Designing a minibinder for the aspartate carbamoyltransferase regulatory chain

The target is the regulatory chain of bacterial aspartate carbamoyltransferase, an enzyme of pyrimidine synthesis. Its site comprises an exposed strand, the neighboring loops and helix, and the N-terminal tail. All structures and binding outcomes here are predictions, with no experimental measurements behind them.

Target sequence: MLEVTSIRKGIVLDHISSGNGLKIFNKLMLDRVDYPVVLLMNVSSKQMGRKDIIKIENNIDIDLDFLGLIDHHITVNVIEDNKIVSKKKVEIPKKVKGIFSCHNPRCITNFDDYVKPTFHLVSEKTLEYKCSYCEEITKYKL

Starting binder, 71 residues: DFFAEALNSILIVKGRKEVFIGIEAVISEDDLDSNKKFPLTVYVERNGKLEARTYNMTFKELFELVEKLLQ

This is the structural model for those sequences.
Amino acid sequence: MLEVTSIRKGIVLDHISSGNGLKIFNKLMLDRVDYPVVLLMNVSSKQMGRKDIIKIENNIDIDLDFLGLIDHHITVNVIEDNKIVSKKKVEIPKKVKGIFSCHNPRCITNFDDYVKPTFHLVSEKTLEYKCSYCEEITKYKL
Amino acid sequence: DFFAEALNSILIVKGRKEVFIGIEAVISEDDLDSNKKFPLTVYVERNGKLEARTYNMTFKELFELVEKLLQ
């Protein structure tokens, strides 16, 4: 049974900035899963003006650091028996390891598969990170 | 491609089947549960062709239709 307005069990990604829902949907490969997934785009929101919502009818593990790099406004709601049993607002991650490659082509992390790129947040306003190995500052944008 | 630019739209996926719904109105979450009818355009890809049909129905009726389309 398709349950778009009130899912019985699963995950609801709410407060997605309008336009980011499709990016998240594609990057999580939600078009390839056996359970229903609903992407609501450009829904009226008192808090944000417009938002996207993703409703996933299964309990899956979602990397919160990944979500925070895309959109830190997102609220992750875990649903069981039509009730929210967990509610977390994502945050801009302070430390990022392994999600993306260092922008500096001379960084050791781009030449040694055993060295995973690691970054520390230096500016929340610009989403700038400093590489732990080469110290270059990079802006990350989807 | 106008369906990608709809003011409000819904993508529903199960397995490798998908249904896209275009809505030429701004909707709220409360509208999804209401008895109000909306002009809802349902897009389904069949054999590489995009098929579209507009209905005047509630979202409850829409989701029942989509459930059948995803079977």
């Amino acid at each position: 049974m398709l349950e778009v307005t009130s899912i019985r069990k699963g995950i609801v990604l709410d407060h997605i900035s309008s336009g980011n829902g499709l990016k998240i949907f594609n990057k999580l490969m939600l078009d390839r899963v056996d359970y229903p997934v609903v992407l609501l785009m450009n829904v009226s929101s008192k808090q944000m003006g417009r938002k996207d919502i993703i409703k996933i009818e299964n309990n899956i593990d979602i990397d919160l650091d990944f979500l925070g790099l895309i959109d830190h406004h997102i609220t992750v709601n875990v649903i069981e028996d039509n009730k929210i049993v967990s509610k977390k607002k994502v945050e801009i991650p302070k430390k990022v390891k392994g999600i993306f490659s260092c922008h500096n082509p001379r960084c050791i992390t781009n030449f040694d598969d055993y060295v995973k790129p690691t970054f520390h947040l230096v500016s929340e306003k610009t989403l700038e990170y400093k590489c732990s190995y080469c110290e270059e500052i990079t802006k990350y944008k989807l | 491609d106008f369906f990608a630019e709809a003011l409000n739209s819904i993508l529903i996926v199960k397995g490798r089947k998908e249904v896209f719904i275009g809505i030429e109105a701004v909707i709220s979450e409360d509208d999804l549960d209401s008895n109000k009818k909306f002009p809802l355009t349902v897009y389904v890809e069949r054999n590489g062709k995009l098929e579209a049909r507009t209905y005047n129905m509630t979202f409850k009726e829409l989701f029942e239709l989509v459930e059948k389309l995803l079977q």

Each candidate carries mutations in the binder and is compared with the parent, the best design so far.

1. Is predicted binding preserved in Ile10Ala/Leu11Asn/Ile27Arg? In the binder's first strand, Ile10 rests on target Leu40, while Leu11 touches target Phe25 and Leu39 and pairs backbones with the latter. Loop residue Ile27 pairs with target Ser44. No, it is greatly reduced, and no reliable bound structure emerges. Alanine and asparagine offer less hydrophobic surface, a plausible cause, though the arginine may also contribute.

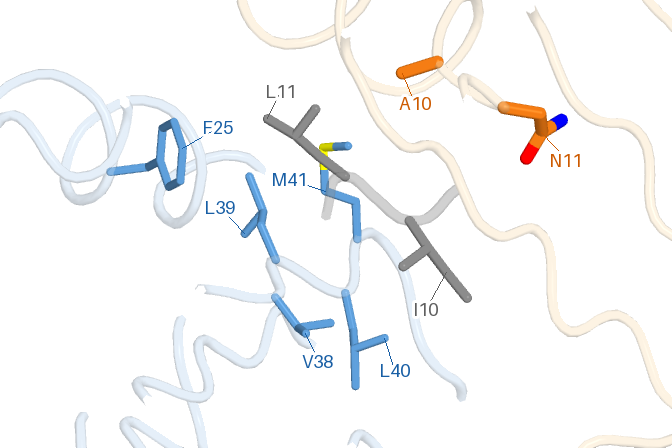
Leu11Asn and Ile10Ala overlaid on the parent's pose near target Phe25, Leu39 and Leu40, with old side chains gray, new ones orange and target residues blue. Throughout, dashed lines are the polar contacts of just the one model drawn; a bond that most other predictions lack is treated as absent in the text.

2. Would Leu7Ile/Phe63Tyr make the binder better? Leu7, in the first strand, hydrogen-bonds through its backbone to target Asn42, and Phe63, in the second helix, lies against target Val4. Probably not; it looks far worse, with its placement uncertain. Both changes are conservative, but tyrosine's hydroxyl may suit a nonpolar contact poorly, or isoleucine's branching may crowd the strand.

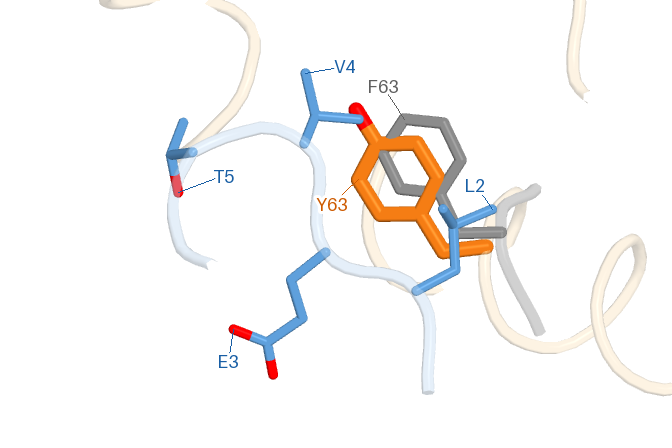
Phe63Tyr beside target Leu2, Val4 and Thr5.

3. What does Leu7Glu/Asn8Leu/Glu67Lys do to the modelled strength of the complex? Leu7 bonds to target Asn42, which its neighbor Asn8 only grazes. Glu67, in the second helix, touches target Met1 and hydrogen-bonds to the backbone of Met1 and Leu2. The mutations weaken it sharply, leaving no dependable pose. Lysine cannot accept hydrogen bonds as glutamate does, which could release the target's tail.

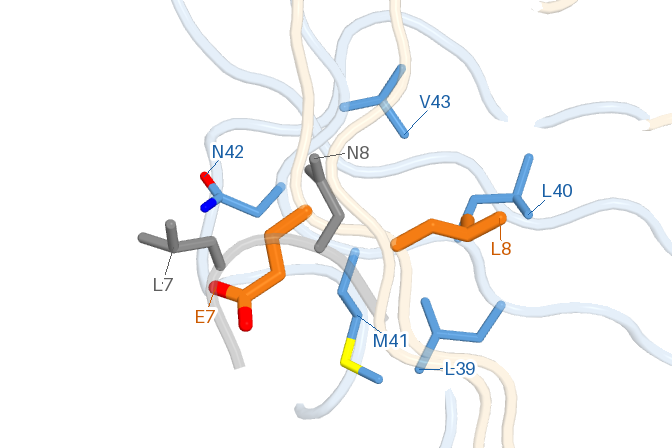
Asn8Leu and Leu7Glu on the parent's pose, near target Met41, Asn42 and Val43.

4. Might Leu11Pro/Glu29Leu/Glu67Ala be expected to bind more poorly? Leu11 pairs with target Leu39, and Glu67 holds the target's tail. Glu29, in the first helix, forms a salt bridge with target Lys51 and touches Ile53, though it also sits near the like-charged target Asp14. Yes, much poorer binding is expected, and the model cannot settle on a complex. Proline lacks the amide hydrogen used in strand pairing, and both carboxylates are gone, so several causes are possible.

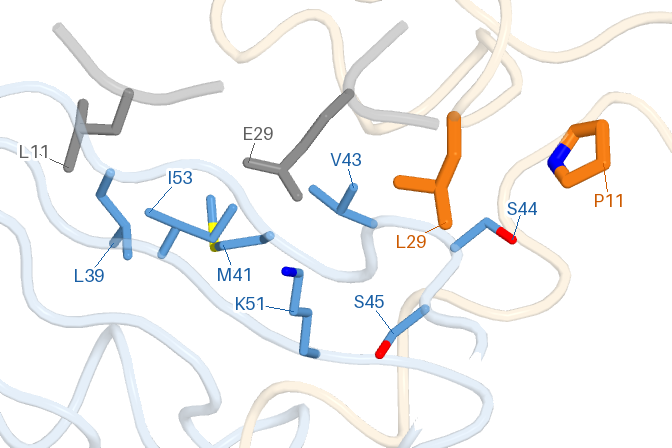
Leu11Pro and Glu29Leu on the parent's pose, with target Leu39, Lys51 and Ile53.

5. Does predicted binding survive Asn8Gln/Ile12Leu/Glu29Leu? Asn8 has little contact, strand residue Ile12 nestles against target Leu2 and Val38, and Glu29 bridges to target Lys51. No, it falls steeply, with no trustworthy arrangement of the chains. Losing the salt bridge may matter, as may leucine's different shape and lower preference for strands.

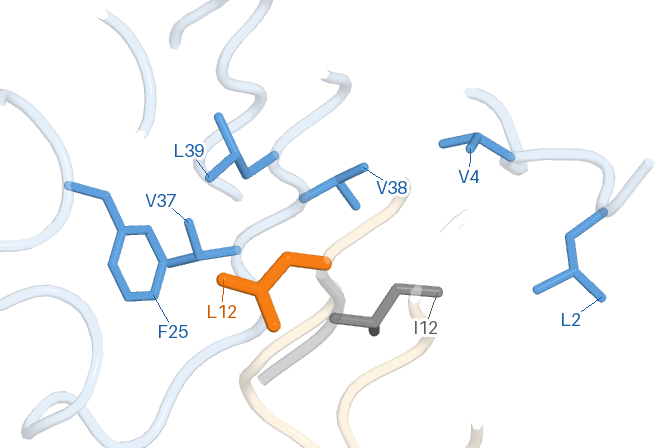
Ile12Leu among target Leu2, Val4 and Val38.

6. Would Val26Leu/Phe63Leu improve the binder? Loop residue Val26 leans on target Arg50, and Phe63 covers target Val4. Probably not; predicted binding is far worse and the pose is unresolved. Both positions stay hydrophobic, which suggests that shape matters at one or both.

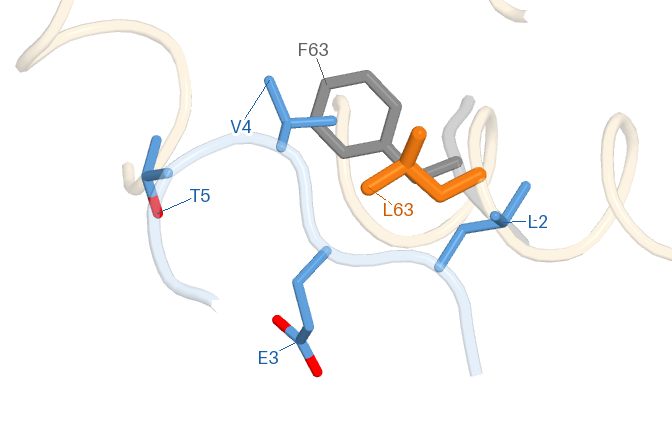
Phe63Leu beside target Leu2, Val4 and Thr5.

7. How does Arg16Tyr/Val26Leu/Phe63Tyr affect the complex's computed strength? Loop residue Arg16 lies near another positive charge, target Arg32, while Val26 and Phe63 contact target Arg50 and Val4. It weakens it greatly, and no convincing interface appears. Any relief of repulsion is apparently insufficient. The other two mutations have both appeared in poor candidates, but neither has been tried alone.

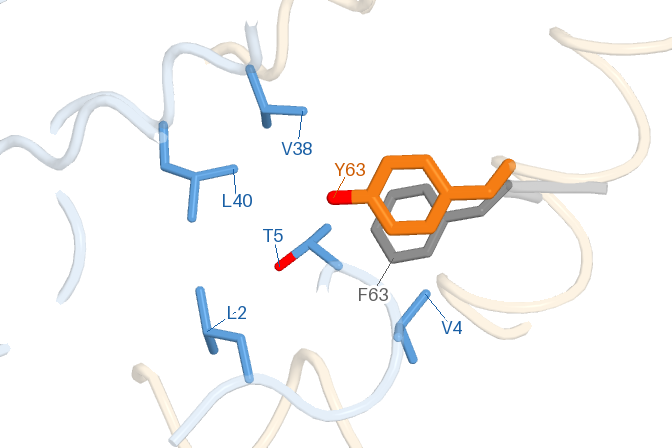
Phe63Tyr with target Val4, Val38 and Leu40.

8. Should Ser9Gly/Asp33Arg be expected to bind more poorly? Ser9, in the first strand, pairs backbones with target Met41. Asp33, in the first helix, touches and hydrogen-bonds to target Thr5. No; it should bind better, and it becomes the parent. Gly9 keeps the pairing, and Arg33 still touches Thr5 without the hydrogen bond. Binder Asn8 now contacts and bonds to target Asn42, while Leu7 loses its bond there. Binder Ile27 gains a hydrogen bond to target Ser44, and Arg16 is no longer close to target Arg32. The interface may have settled more comfortably, though neither mutation can take sole credit.

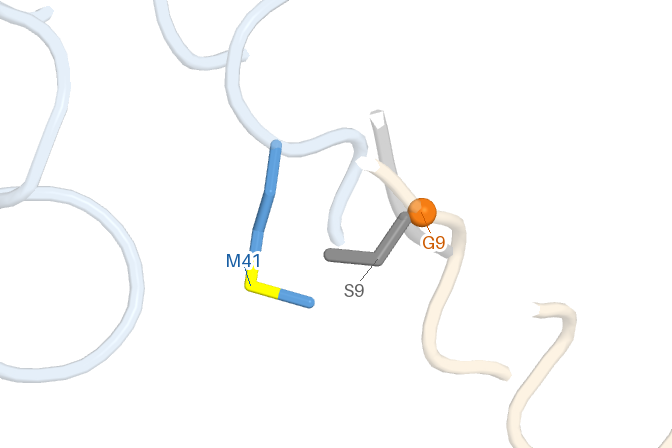
Ser9Gly next to target Met41.

9. Is modelled binding preserved in Val13Pro/Gly15Ser/Ile27Met? Strand residue Val13 touches target Phe25 and Asp31 and pairs with Val37. The backbones of loop residues Gly15 and Ile27 bond to target Val33 and Ser44, respectively. No, it is heavily reduced, without a credible bound pose. Proline probably interrupts the strand pairing, and serine may resist a turn that glycine makes easily.

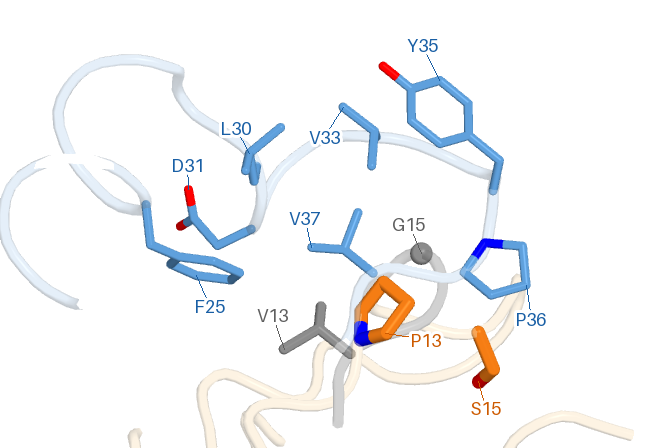
Val13Pro and Gly15Ser near target Phe25, Asp31, Val33 and Val37.

10. Would Leu32Val/Glu67Asp make a better binder? Leu32, in the first helix, rests on target Thr5, and Glu67 touches and bonds to target Met1 and Leu2. Probably not; the prediction is much worse, and the binder's position is in doubt. Each side chain loses a carbon, so either may fall short of the tail. Both replacements also favor helices less.

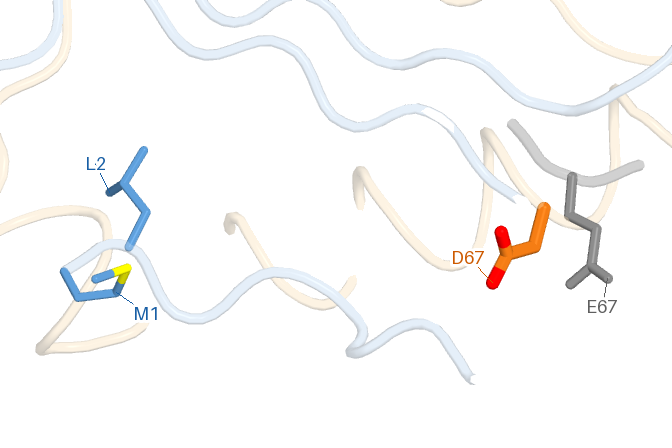
Glu67Asp beside target Met1 and Leu2.

11. What does Gly15Pro/Ile27Val do to predicted binding strength? These loop residues make backbone hydrogen bonds to target Val33 and Ser44, respectively. It weakens binding severely, and no clear docking results. Proline restricts the backbone and cannot donate a hydrogen bond, making it the likelier cause, although valine's effect is not separated.

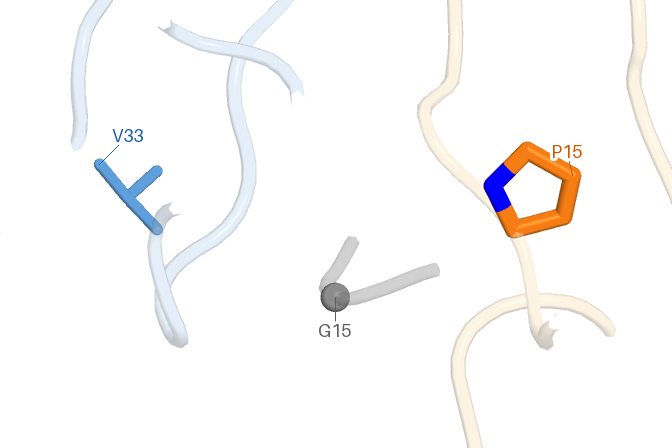
Gly15Pro on the parent's pose, beside target Val33.

12. Might Asn8Met/Leu70Tyr be expected to bind less well? Asn8 touches and hydrogen-bonds to target Asn42, while Leu70, ending the second helix, just brushes target Leu2. No; binding should be similar, and the parent stays. Met8 lies against target Asn42 and Val43, and Tyr70 remains peripheral. Binder Leu7 regains its bond to Asn42, and Ile12 reaches target Val4. In exchange, binder Val13 leaves target Asp31, Gly15 loses its bond to target Val33, and Ile27 loses its added bond to target Ser44. These shifts may roughly cancel.

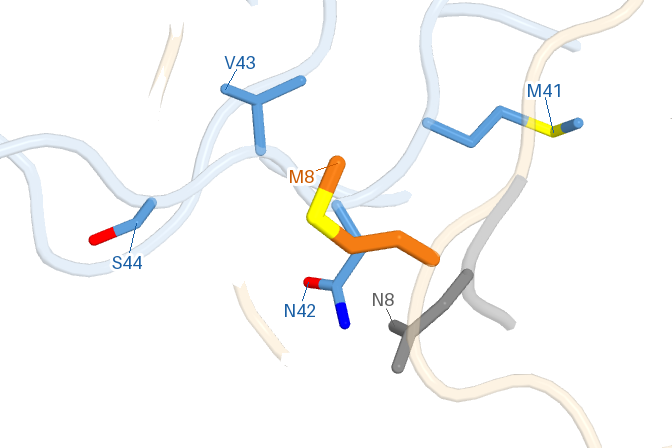
Asn8Met beside target Asn42 and Val43.

13. Does Glu29Leu/Phe63Met preserve predicted binding? Glu29 meets target Lys51 and Ile53, and Phe63 meets target Val4. No, it drops drastically, and the pose is unreliable. Leucine cannot form the salt bridge, and methionine lacks the ring's broad face. Every candidate altering either position fares badly, suggesting that both matter, though always with other mutations present.

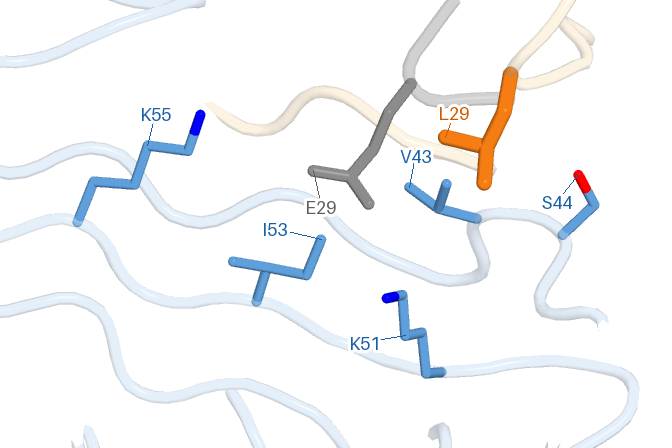
Glu29Leu on the parent's pose, near target Lys51, Ile53 and Lys55.

14. Would Phe2Ile/Asn8Ser/Asn35Asp make the binder better? Loop residues Phe2 and Asn35 have no consistent contact with the target, while Asn8 bonds to target Asn42. Probably, yes; predicted binding improves, and this candidate becomes the parent, keeping Gly9 and Arg33. Ser8 hydrogen-bonds to the backbone of Asn42, binder Leu7 recovers its bond to that residue, and binder Leu32 gains contact with target Leu40. A small polar side chain may fit this end of the strand well. Ile2 and Asp35 still make no lasting contact, but could help indirectly.

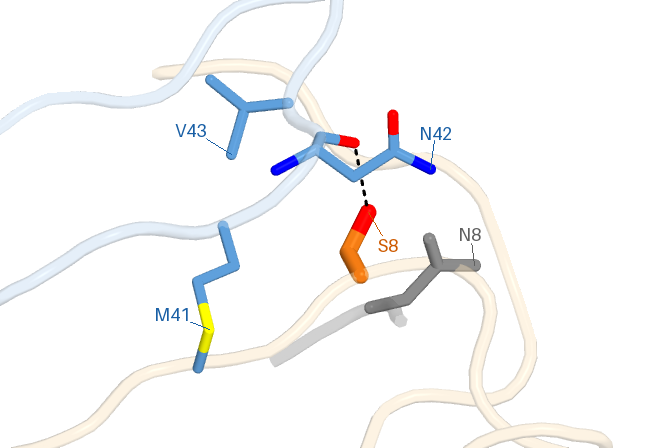
Asn8Ser beside target Met41, Asn42 and Val43.

15. What does Leu11Asp/Leu32Phe/Val66Ala do to the modelled complex? Leu11 sits on target Phe25 and Leu39, and Leu32 on target Thr5 and Leu40. Val66, in the second helix, now scarcely reaches target Leu2. The mutations weaken it greatly, leaving no well-defined binding mode. Placing aspartate's charge on a hydrophobic patch is probably costly, and phenylalanine may be too bulky at position 32.

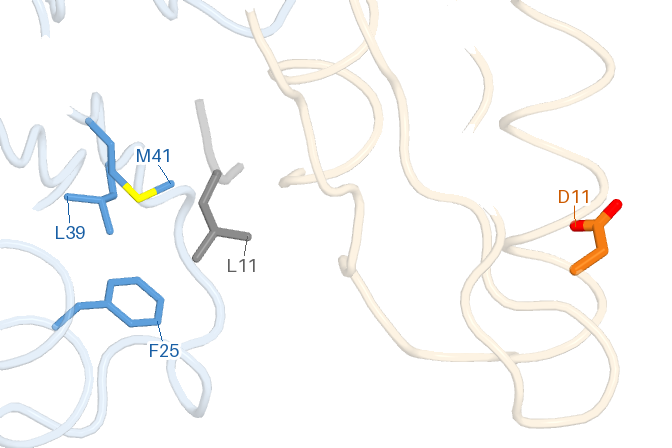
Leu11Asp on the parent's pose, near target Phe25, Leu39 and Met41.

16. Might Leu7Glu/Leu40Tyr be expected to bind more poorly? Leu7's backbone bonds to target Asn42, while the binder's own Leu40, in its third strand, makes no persistent target contact. Yes, far poorer binding is expected, with no secure pose. The parent's contacts do not explain this, since glutamate could make the same backbone bond. An effect on the binder's fold is possible.

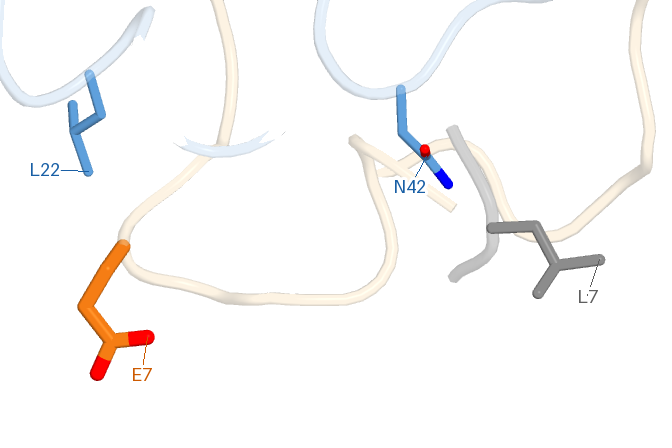
Leu7Glu on the parent's pose, with target Leu22 and Asn42.

17. Is predicted binding preserved in Gly9Met/Leu11Trp/Glu64Phe? Gly9 pairs with target Met41, Leu11 contacts target Phe25 and Leu39, and Glu64, in the second helix, has no regular target partner. No, it is much reduced, and the binder finds no definite place. The larger side chains at positions 9 and 11 may crowd the paired strands, so being hydrophobic is perhaps not enough.

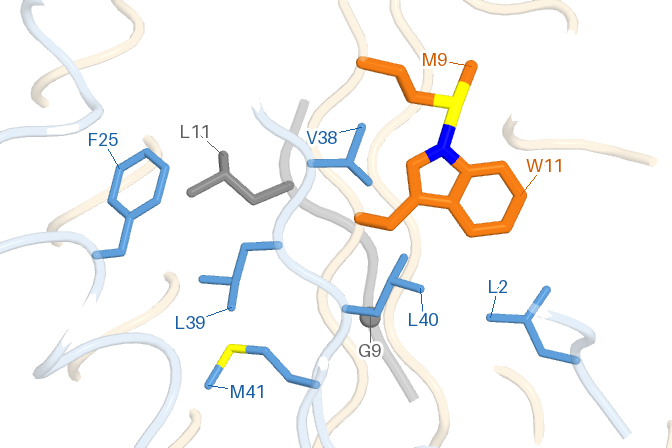
Leu11Trp and Gly9Met near target Phe25, Leu39 and Met41.

The best design is candidate 14, which carries Phe2Ile/Asn8Ser/Ser9Gly/Asp33Arg/Asn35Asp. It is predicted to bind far better than the starting binder, and its interface is modelled with confidence.

Final sequence: DIFAEALSGILIVKGRKEVFIGIEAVISEDDLRSDKKFPLTVYVERNGKLEARTYNMTFKELFELVEKLLQ

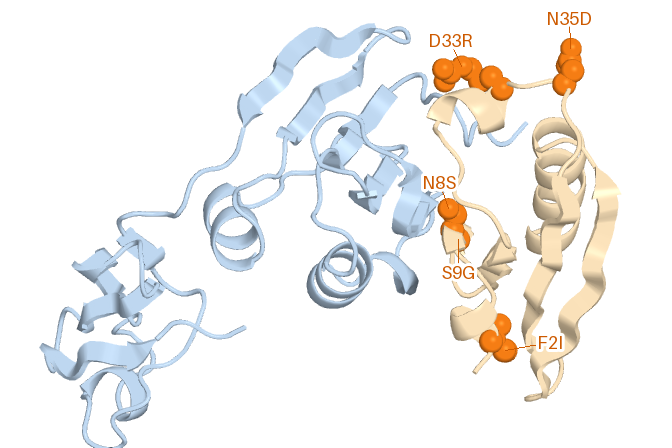
The whole final complex, with the target pale blue, the binder pale orange and side chains that differ from the start as orange spheres.

Against this target, the predictions favor a binder strand whose positions 9, 11 and 13 pair with target Met41, Leu39 and Val37, flanked by backbone bonds from binder Gly15 and Ile27 to target Val33 and Ser44. Medium-sized aliphatic side chains suit binder positions 10 to 13, covering target Leu2, Phe25, Val38, Leu39 and Leu40. The best design has a small polar serine at 8 and glycine at 9, although methionine at 8 also appears tolerated.

Around that strand, the predictions favor keeping binder Glu29 opposite target Lys51, Val26 by target Arg50 and Phe20 on target Met41. The target's tail is held by binder Leu32 and Arg33 at Thr5, the ring of Phe63 at Val4, and the long acidic side chain of Glu67 at Met1 and Leu2.

They disfavor proline at binder positions 11, 13 and 15, polar or oversized residues at 11, and replacement of Glu29, Phe63 or Glu67, even where the substitute is chemically similar. Because every candidate combines mutations, these preferences are inferences from groups of changes.